The target was a bacterial DUF7660 domain-containing protein.

Target sequence: MKLHDLLESVTDEQSFLAFVEALREDREIDATAEKASPSSPYGPTQGGWENVTIESFLESACSWAEDTGFGESQNLSDASPWRKFATFLYLGKIYE

Starting nanobody, numbered sequentially along the chain: QVQLVESGGGLVQAGDSLRLACAASGITSSIGAMGWFRQAPGKEREYIARINSRGTRTYYADSVKGRYTISRDNAKNTAYLQMNSLKPEDTANYYCAARIRRRSPFEEESKVYWGQGTQVTVSS

All structures and outcomes described here were computed, and none was confirmed by experiment.

The first candidate carried Phe106→Val in the binder's CDR3, where the phenylalanine lay against the target's His4 and Glu8. The swap preserved predicted binding, and the starting sequence remained the working design. Valine kept His4 but no longer reached Glu8, suggesting that the ring's extra reach mattered little.

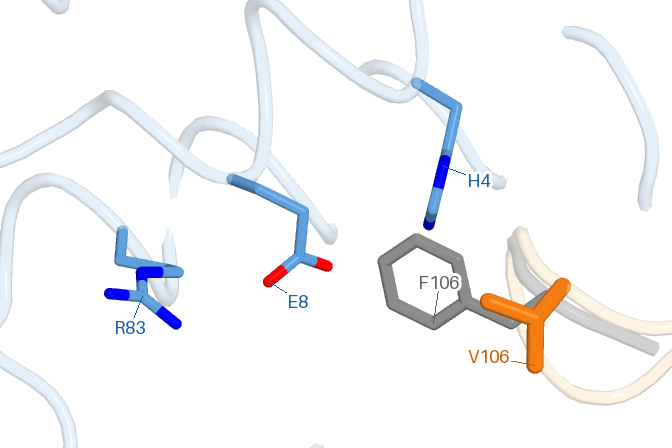
Phe106→Val beside the target's His4, Glu8 and Arg83, with the old side chain gray, the new one orange and target residues blue. Throughout, dashed lines are the polar contacts of just the one model drawn; a bond that most other predictions lack is treated as absent in the text.

Arg103, also in CDR3, rested on the target's Thr68 and Gln74 and hydrogen-bonded to Trp64 through its backbone. For Arg103→Lys, the computed result was parity with the working design, which stayed unchanged. Lysine retained the backbone bond and Gln74 but lost Thr68. Arginine's guanidinium group apparently offered nothing special here.

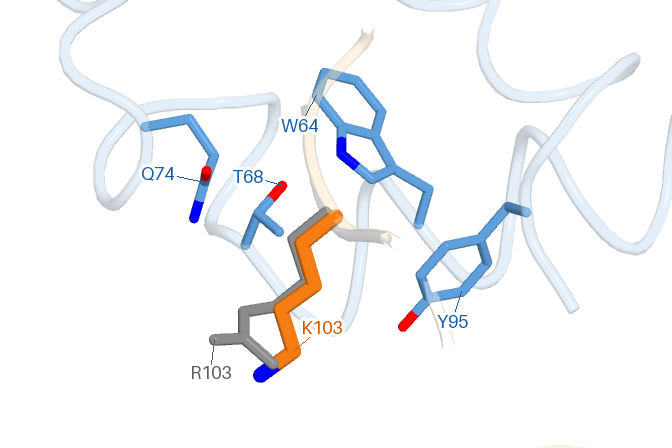
Arg103→Lys with the target's Trp64, Thr68, Gln74 and Tyr95.

In CDR1, Ala33→Thr replaced a residue that only grazed the target's Glu96. The predicted effect on binding was positive, and this became the working design. Threonine nestled against the target's Tyr42 and hydrogen-bonded to Glu96 through both backbone and side chain. Filling this space probably outweighed the losses nearby, which included the salt bridges from the binder's Arg50 to Glu50 and Glu96.

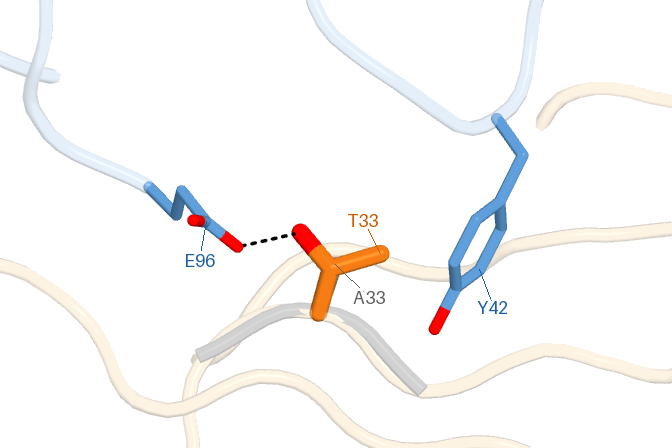
Ala33→Thr with the target's Tyr42 and Glu96.

The next candidate combined Arg50→Lys in CDR2 with Ile100→Leu in CDR3. Arg50 lay against the target's Tyr42 and hydrogen-bonded to the backbone of Pro41 and Tyr42, while Ile100 had only a faint contact with Glu96. Modelled affinity came out ahead, and both swaps were carried forward. Lysine kept the Pro41 bond and the Tyr42 packing, leucine stayed peripheral, and the binder's Thr33 gained a backbone hydrogen bond to Tyr42. The fit around that tyrosine may have improved, but neither swap could be credited alone.

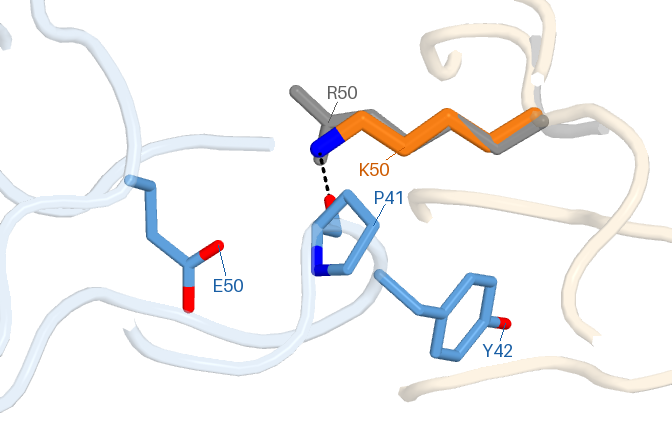
Arg50→Lys with the target's Pro41, Tyr42 and Glu50.

Gly32→Ser added a side chain at a CDR1 position that just brushed the target's Glu96. Introduced into the working design, it loosened predicted binding and was dropped. Serine made no firm contact of its own. Meanwhile the binder's Thr33 lost its backbone bond to Glu96, Arg99 lost its packing there, and Arg101 lost its salt bridge to Asp67. Glycine's compactness or backbone freedom may have let those residues settle into place.

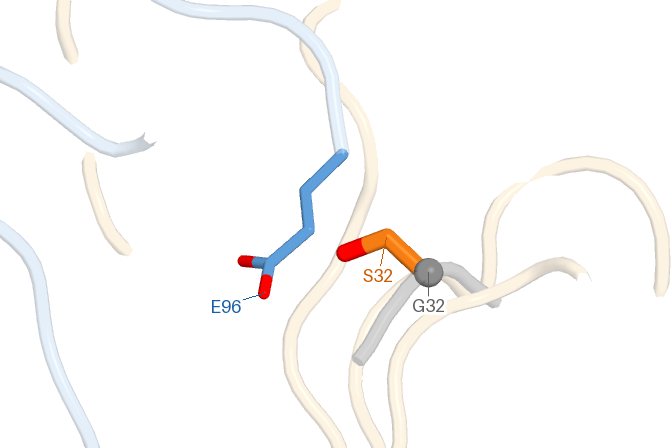
Gly32→Ser beside the target's Glu96.

Thr33→Val exchanged a hydroxyl for a methyl group at the residue that touched the target's Tyr42 and hydrogen-bonded to Glu96. The computed result was level with the working design, so threonine stayed. Valine gave up the Glu96 bonds but pressed against both target residues. A small branched shape therefore seemed to matter more than the hydroxyl.

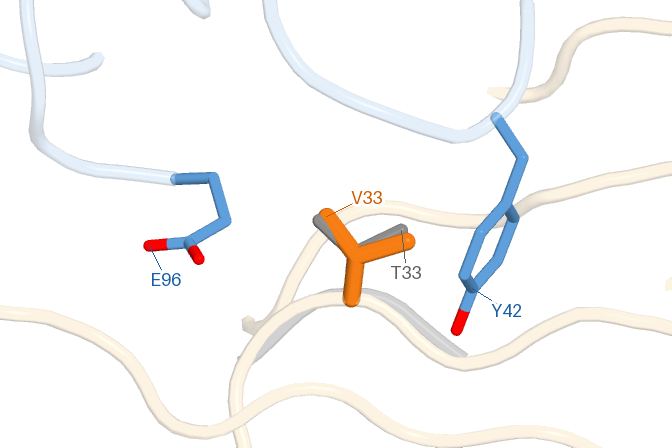
Thr33→Val with the target's Tyr42 and Glu96.

Arg103→Phe put an aromatic ring where arginine had lain across the target's Thr68 and Gln74, its backbone bonded to Trp64. The effect on predicted binding was favorable, and the candidate became the working design. Phenylalanine kept those contacts and added Tyr95, while the binder's Arg101 now leaned on Glu96. As arginine had formed no salt bridge here, a flat nonpolar ring likely made better use of the surface.

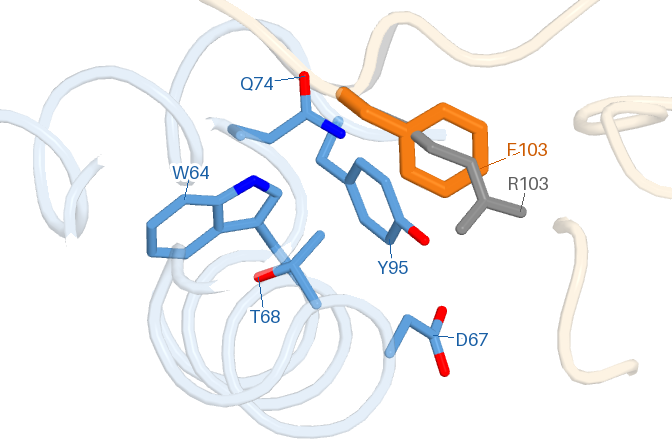
Arg103→Phe among the target's Trp64, Asp67, Thr68, Gln74 and Tyr95.

Thr56→Ser trimmed a methyl group from a CDR2 residue that hydrogen-bonded to the target's Glu59. Predicted affinity came out even, and the swap was not kept. Serine made the same bond, so the methyl appeared dispensable.

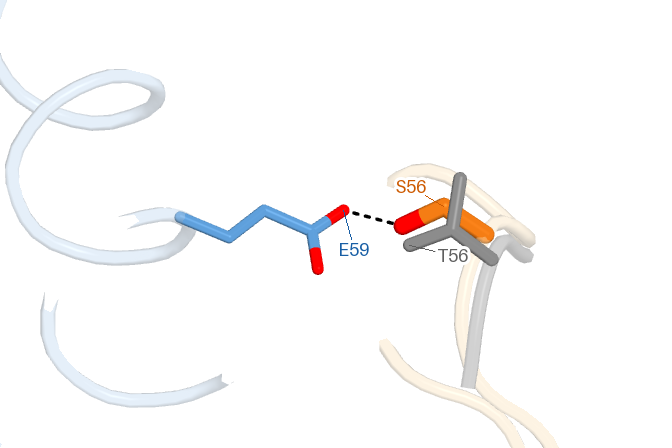
Thr56→Ser beside the target's Glu59.

Arg54→Thr in CDR2 was paired with Ser104→Asn in CDR3. Arg54 formed salt bridges with the target's Glu66 and Asp67 and both touched and hydrogen-bonded to Ser63, whereas Ser104 only skimmed Gln74 and Ile94. Together the swaps greatly loosened modelled binding, and both were discarded. Asparagine gained packing and a hydrogen bond at Gln74, but threonine lost all of arginine's contacts, and the binder's Phe103 slipped off Thr68. Removing a long cation from an acidic patch was the likeliest cause, although neither swap was tried alone.

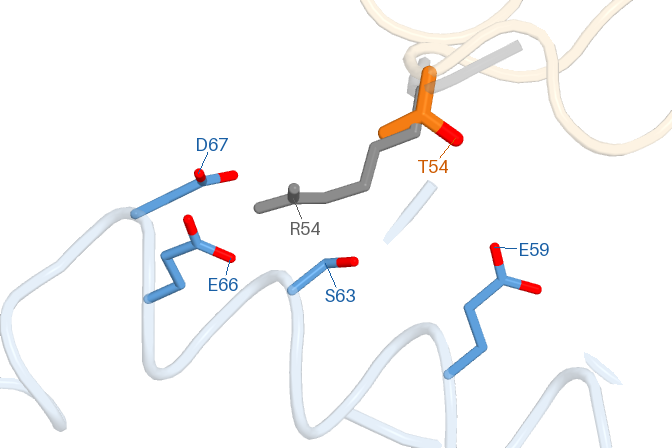
Arg54→Thr with the target's Glu59, Ser63, Glu66 and Asp67.

Phe103→Met replaced the ring that contacted the target's Thr68, Gln74 and Tyr95 with a flexible nonpolar chain. The predicted result was a loss relative to the working design, so phenylalanine stayed. Methionine reached the same residues and kept the backbone bond to Trp64, though the binder's Arg101 lost its packing against Glu96. Given the arginine and lysine results too, the site seemed to prefer a rigid aromatic face over a flexible chain, charged or not.

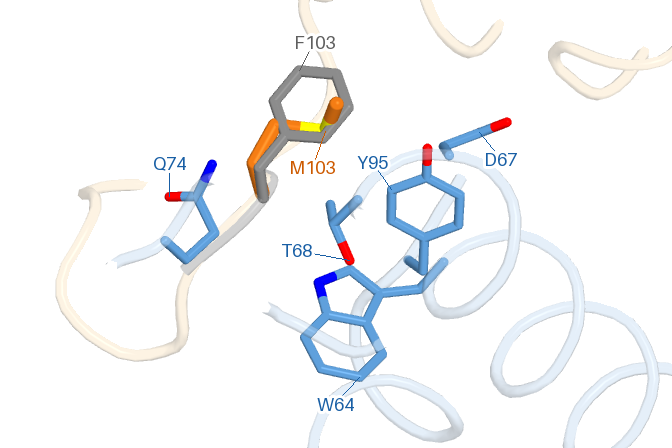
Phe103→Met among the target's Trp64, Asp67, Thr68, Gln74 and Tyr95.

Late in CDR3, Val112 sat against the target's Tyr42. The computed effect of Val112→Glu on binding was neutral, and the working design stood. Glutamate largely lost touch with the tyrosine, but the binder's Lys50 gained a hydrogen bond to the Tyr42 backbone and its Ser110 gained one to Glu96. These changes may have offset each other.

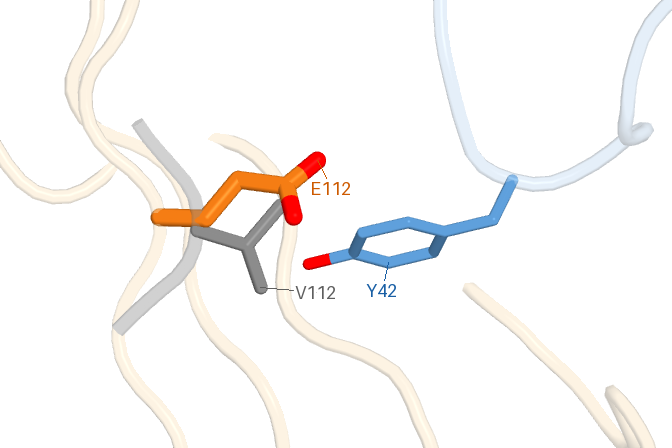
Val112→Glu beside the target's Tyr42.

Gly32→Ser was tried again, now with Phe103 present and the glycine still at the fringe of the target's Glu96. Predicted affinity came out far behind, and glycine was retained. Serine pressed against Glu96 this time. The binder's Thr33 again lost its backbone bond to that residue, and Ser53 traded its backbone-to-backbone bond with Glu96 for a different hydrogen bond. The added side chain seemed to disturb the network around this glutamate.

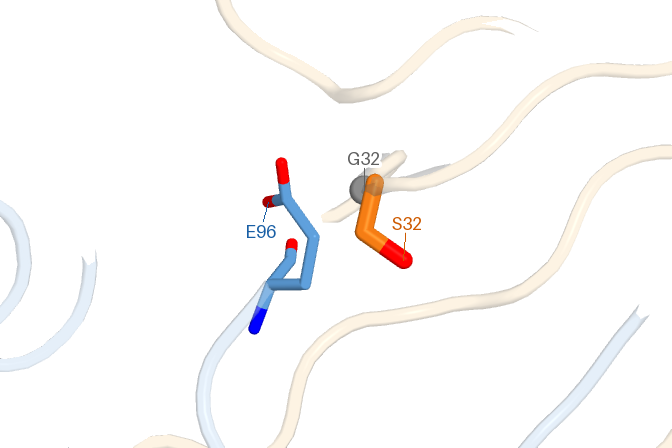
Gly32→Ser next to the target's Glu96.

Val112→Thr placed a hydroxyl on the branched residue that touched the target's Tyr42. It tightened predicted binding and entered the working design. Threonine held the tyrosine contact, and the binder's Lys50 gained a hydrogen bond to the Tyr42 backbone. Glutamate had brought that bond too, but at the cost of the packing, so threonine may have helped by allowing both.

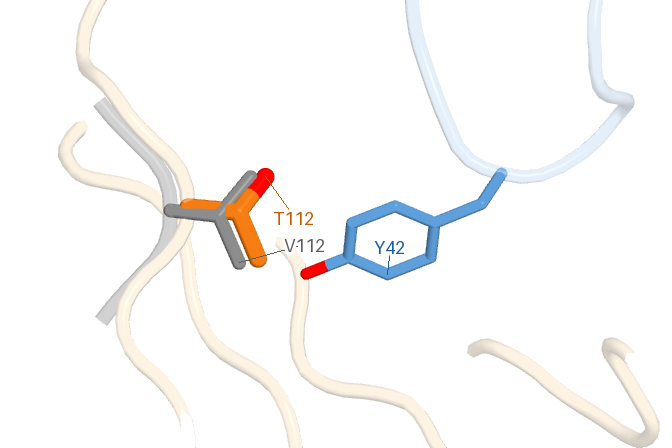
Val112→Thr beside the target's Tyr42.

Another candidate joined Ser53→Ile in CDR2 with Glu109→Asp in CDR3. Ser53 hydrogen-bonded to the backbone of the target's Glu96 through both its own backbone and its hydroxyl, while Glu109 made only glancing contact with Pro44 and Gly48. The modelled result was a large loss, and neither swap was kept. Isoleucine scarcely reached Glu96, aspartate had no stable partner, and the binder's Thr112 came away from Tyr42. Losing serine's bonds was the more plausible cause, but the pairing left that unproven.

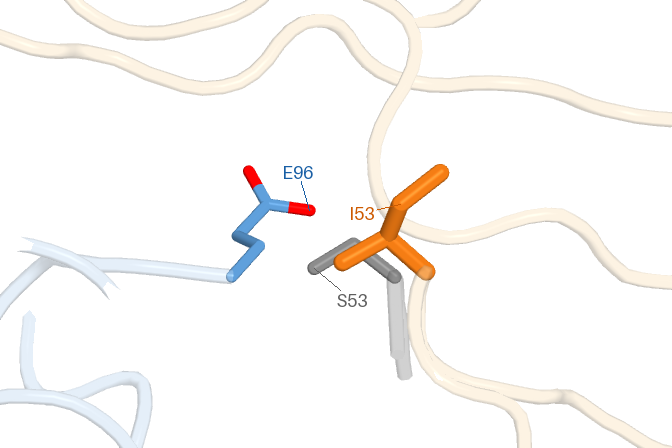
Ser53→Ile beside the target's Glu96.

Gly35→Ser altered a CDR1 residue that lightly met the target's Tyr42. The predicted effect on binding was negative, and the working design was unchanged. Serine contacted the tyrosine, and the binder's Thr112 gained a hydrogen bond to it. However, the binder's Thr33 and Ala97 lost their packing against Tyr42, and Ala98 lost its backbone bond to it. Glycine had probably left room that the ring needed.

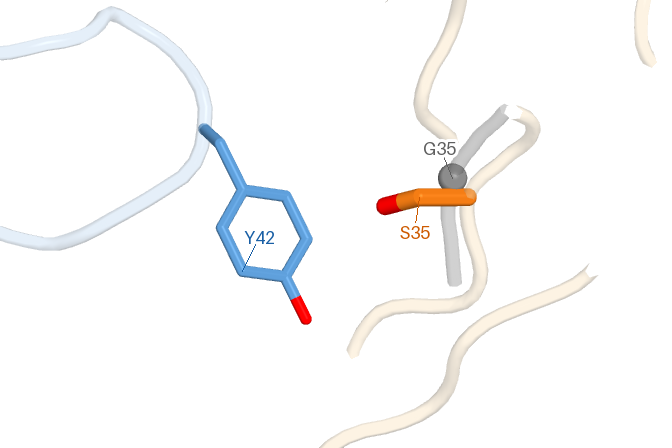
Gly35→Ser beside the target's Tyr42.

Gly32→Tyr brought a bulky ring to the CDR1 glycine bordering the target's Glu96. Computed affinity fell far behind that of the working design, and the swap was rejected. The candidate could not be placed reliably on the target, so no contacts could explain the result. It was nonetheless consistent with the serine results, which suggested little tolerance for a side chain here.

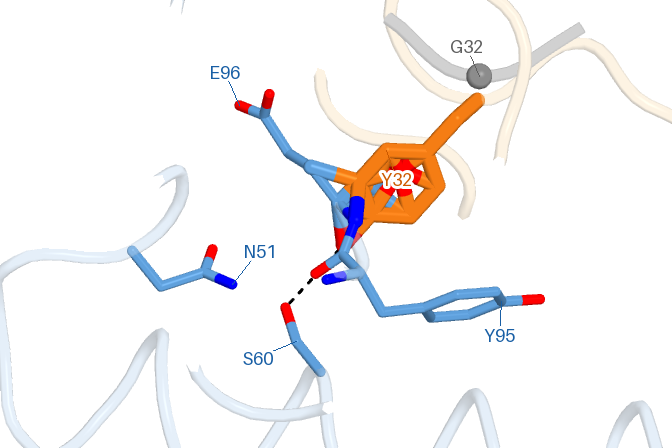
Gly32→Tyr with the target's Asn51, Ser60, Tyr95 and Glu96.

The best design overall carried Ala33→Thr, Arg50→Lys, Ile100→Leu, Arg103→Phe and Val112→Thr. It was predicted to bind far better than the starting nanobody, with a confidently modelled interface.

Final sequence: QVQLVESGGGLVQAGDSLRLACAASGITSSIGTMGWFRQAPGKEREYIAKINSRGTRTYYADSVKGRYTISRDNAKNTAYLQMNSLKPEDTANYYCAARLRRFSPFEEESKTYWGQGTQVTVSS

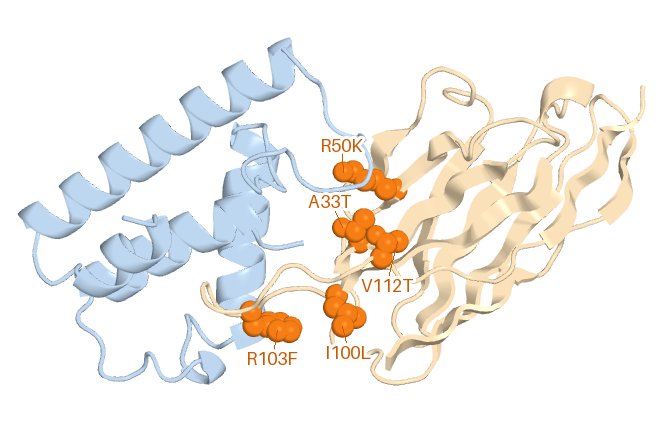
The final complex, with the target pale blue, the binder pale orange and side chains that differ from the start shown as orange spheres.

The predictions favored a binder that closely surrounded the target's Tyr42 and Glu96. Around Tyr42, that meant a small branched residue at binder position 33, threonine at 112 and glycine at 35, supported by Lys50 and the framework's Phe37 and Tyr47. Around Glu96, it meant glycine at binder position 32 and probably the hydrogen-bonding Ser53.

The target's acidic residues were met by binder arginines: Arg54 at Glu66 and Asp67, Arg57 at Glu59, Arg99 at Glu50 and Glu96, and Arg101 at Asp67. Of these, only Arg54 was changed, and only as part of a pair. An aromatic ring at binder position 103 best suited the target's Thr68, Gln74 and Tyr95, while the binder's Pro105, never varied, rested against Leu7, Thr87, Tyr90 and Leu91. Binder positions 56 and 106 tolerated smaller side chains. The predictions argued against adding side chains at 32 or 35, against a flexible chain at 103 and, less certainly, against giving up the polar contacts of Ser53 or Arg54.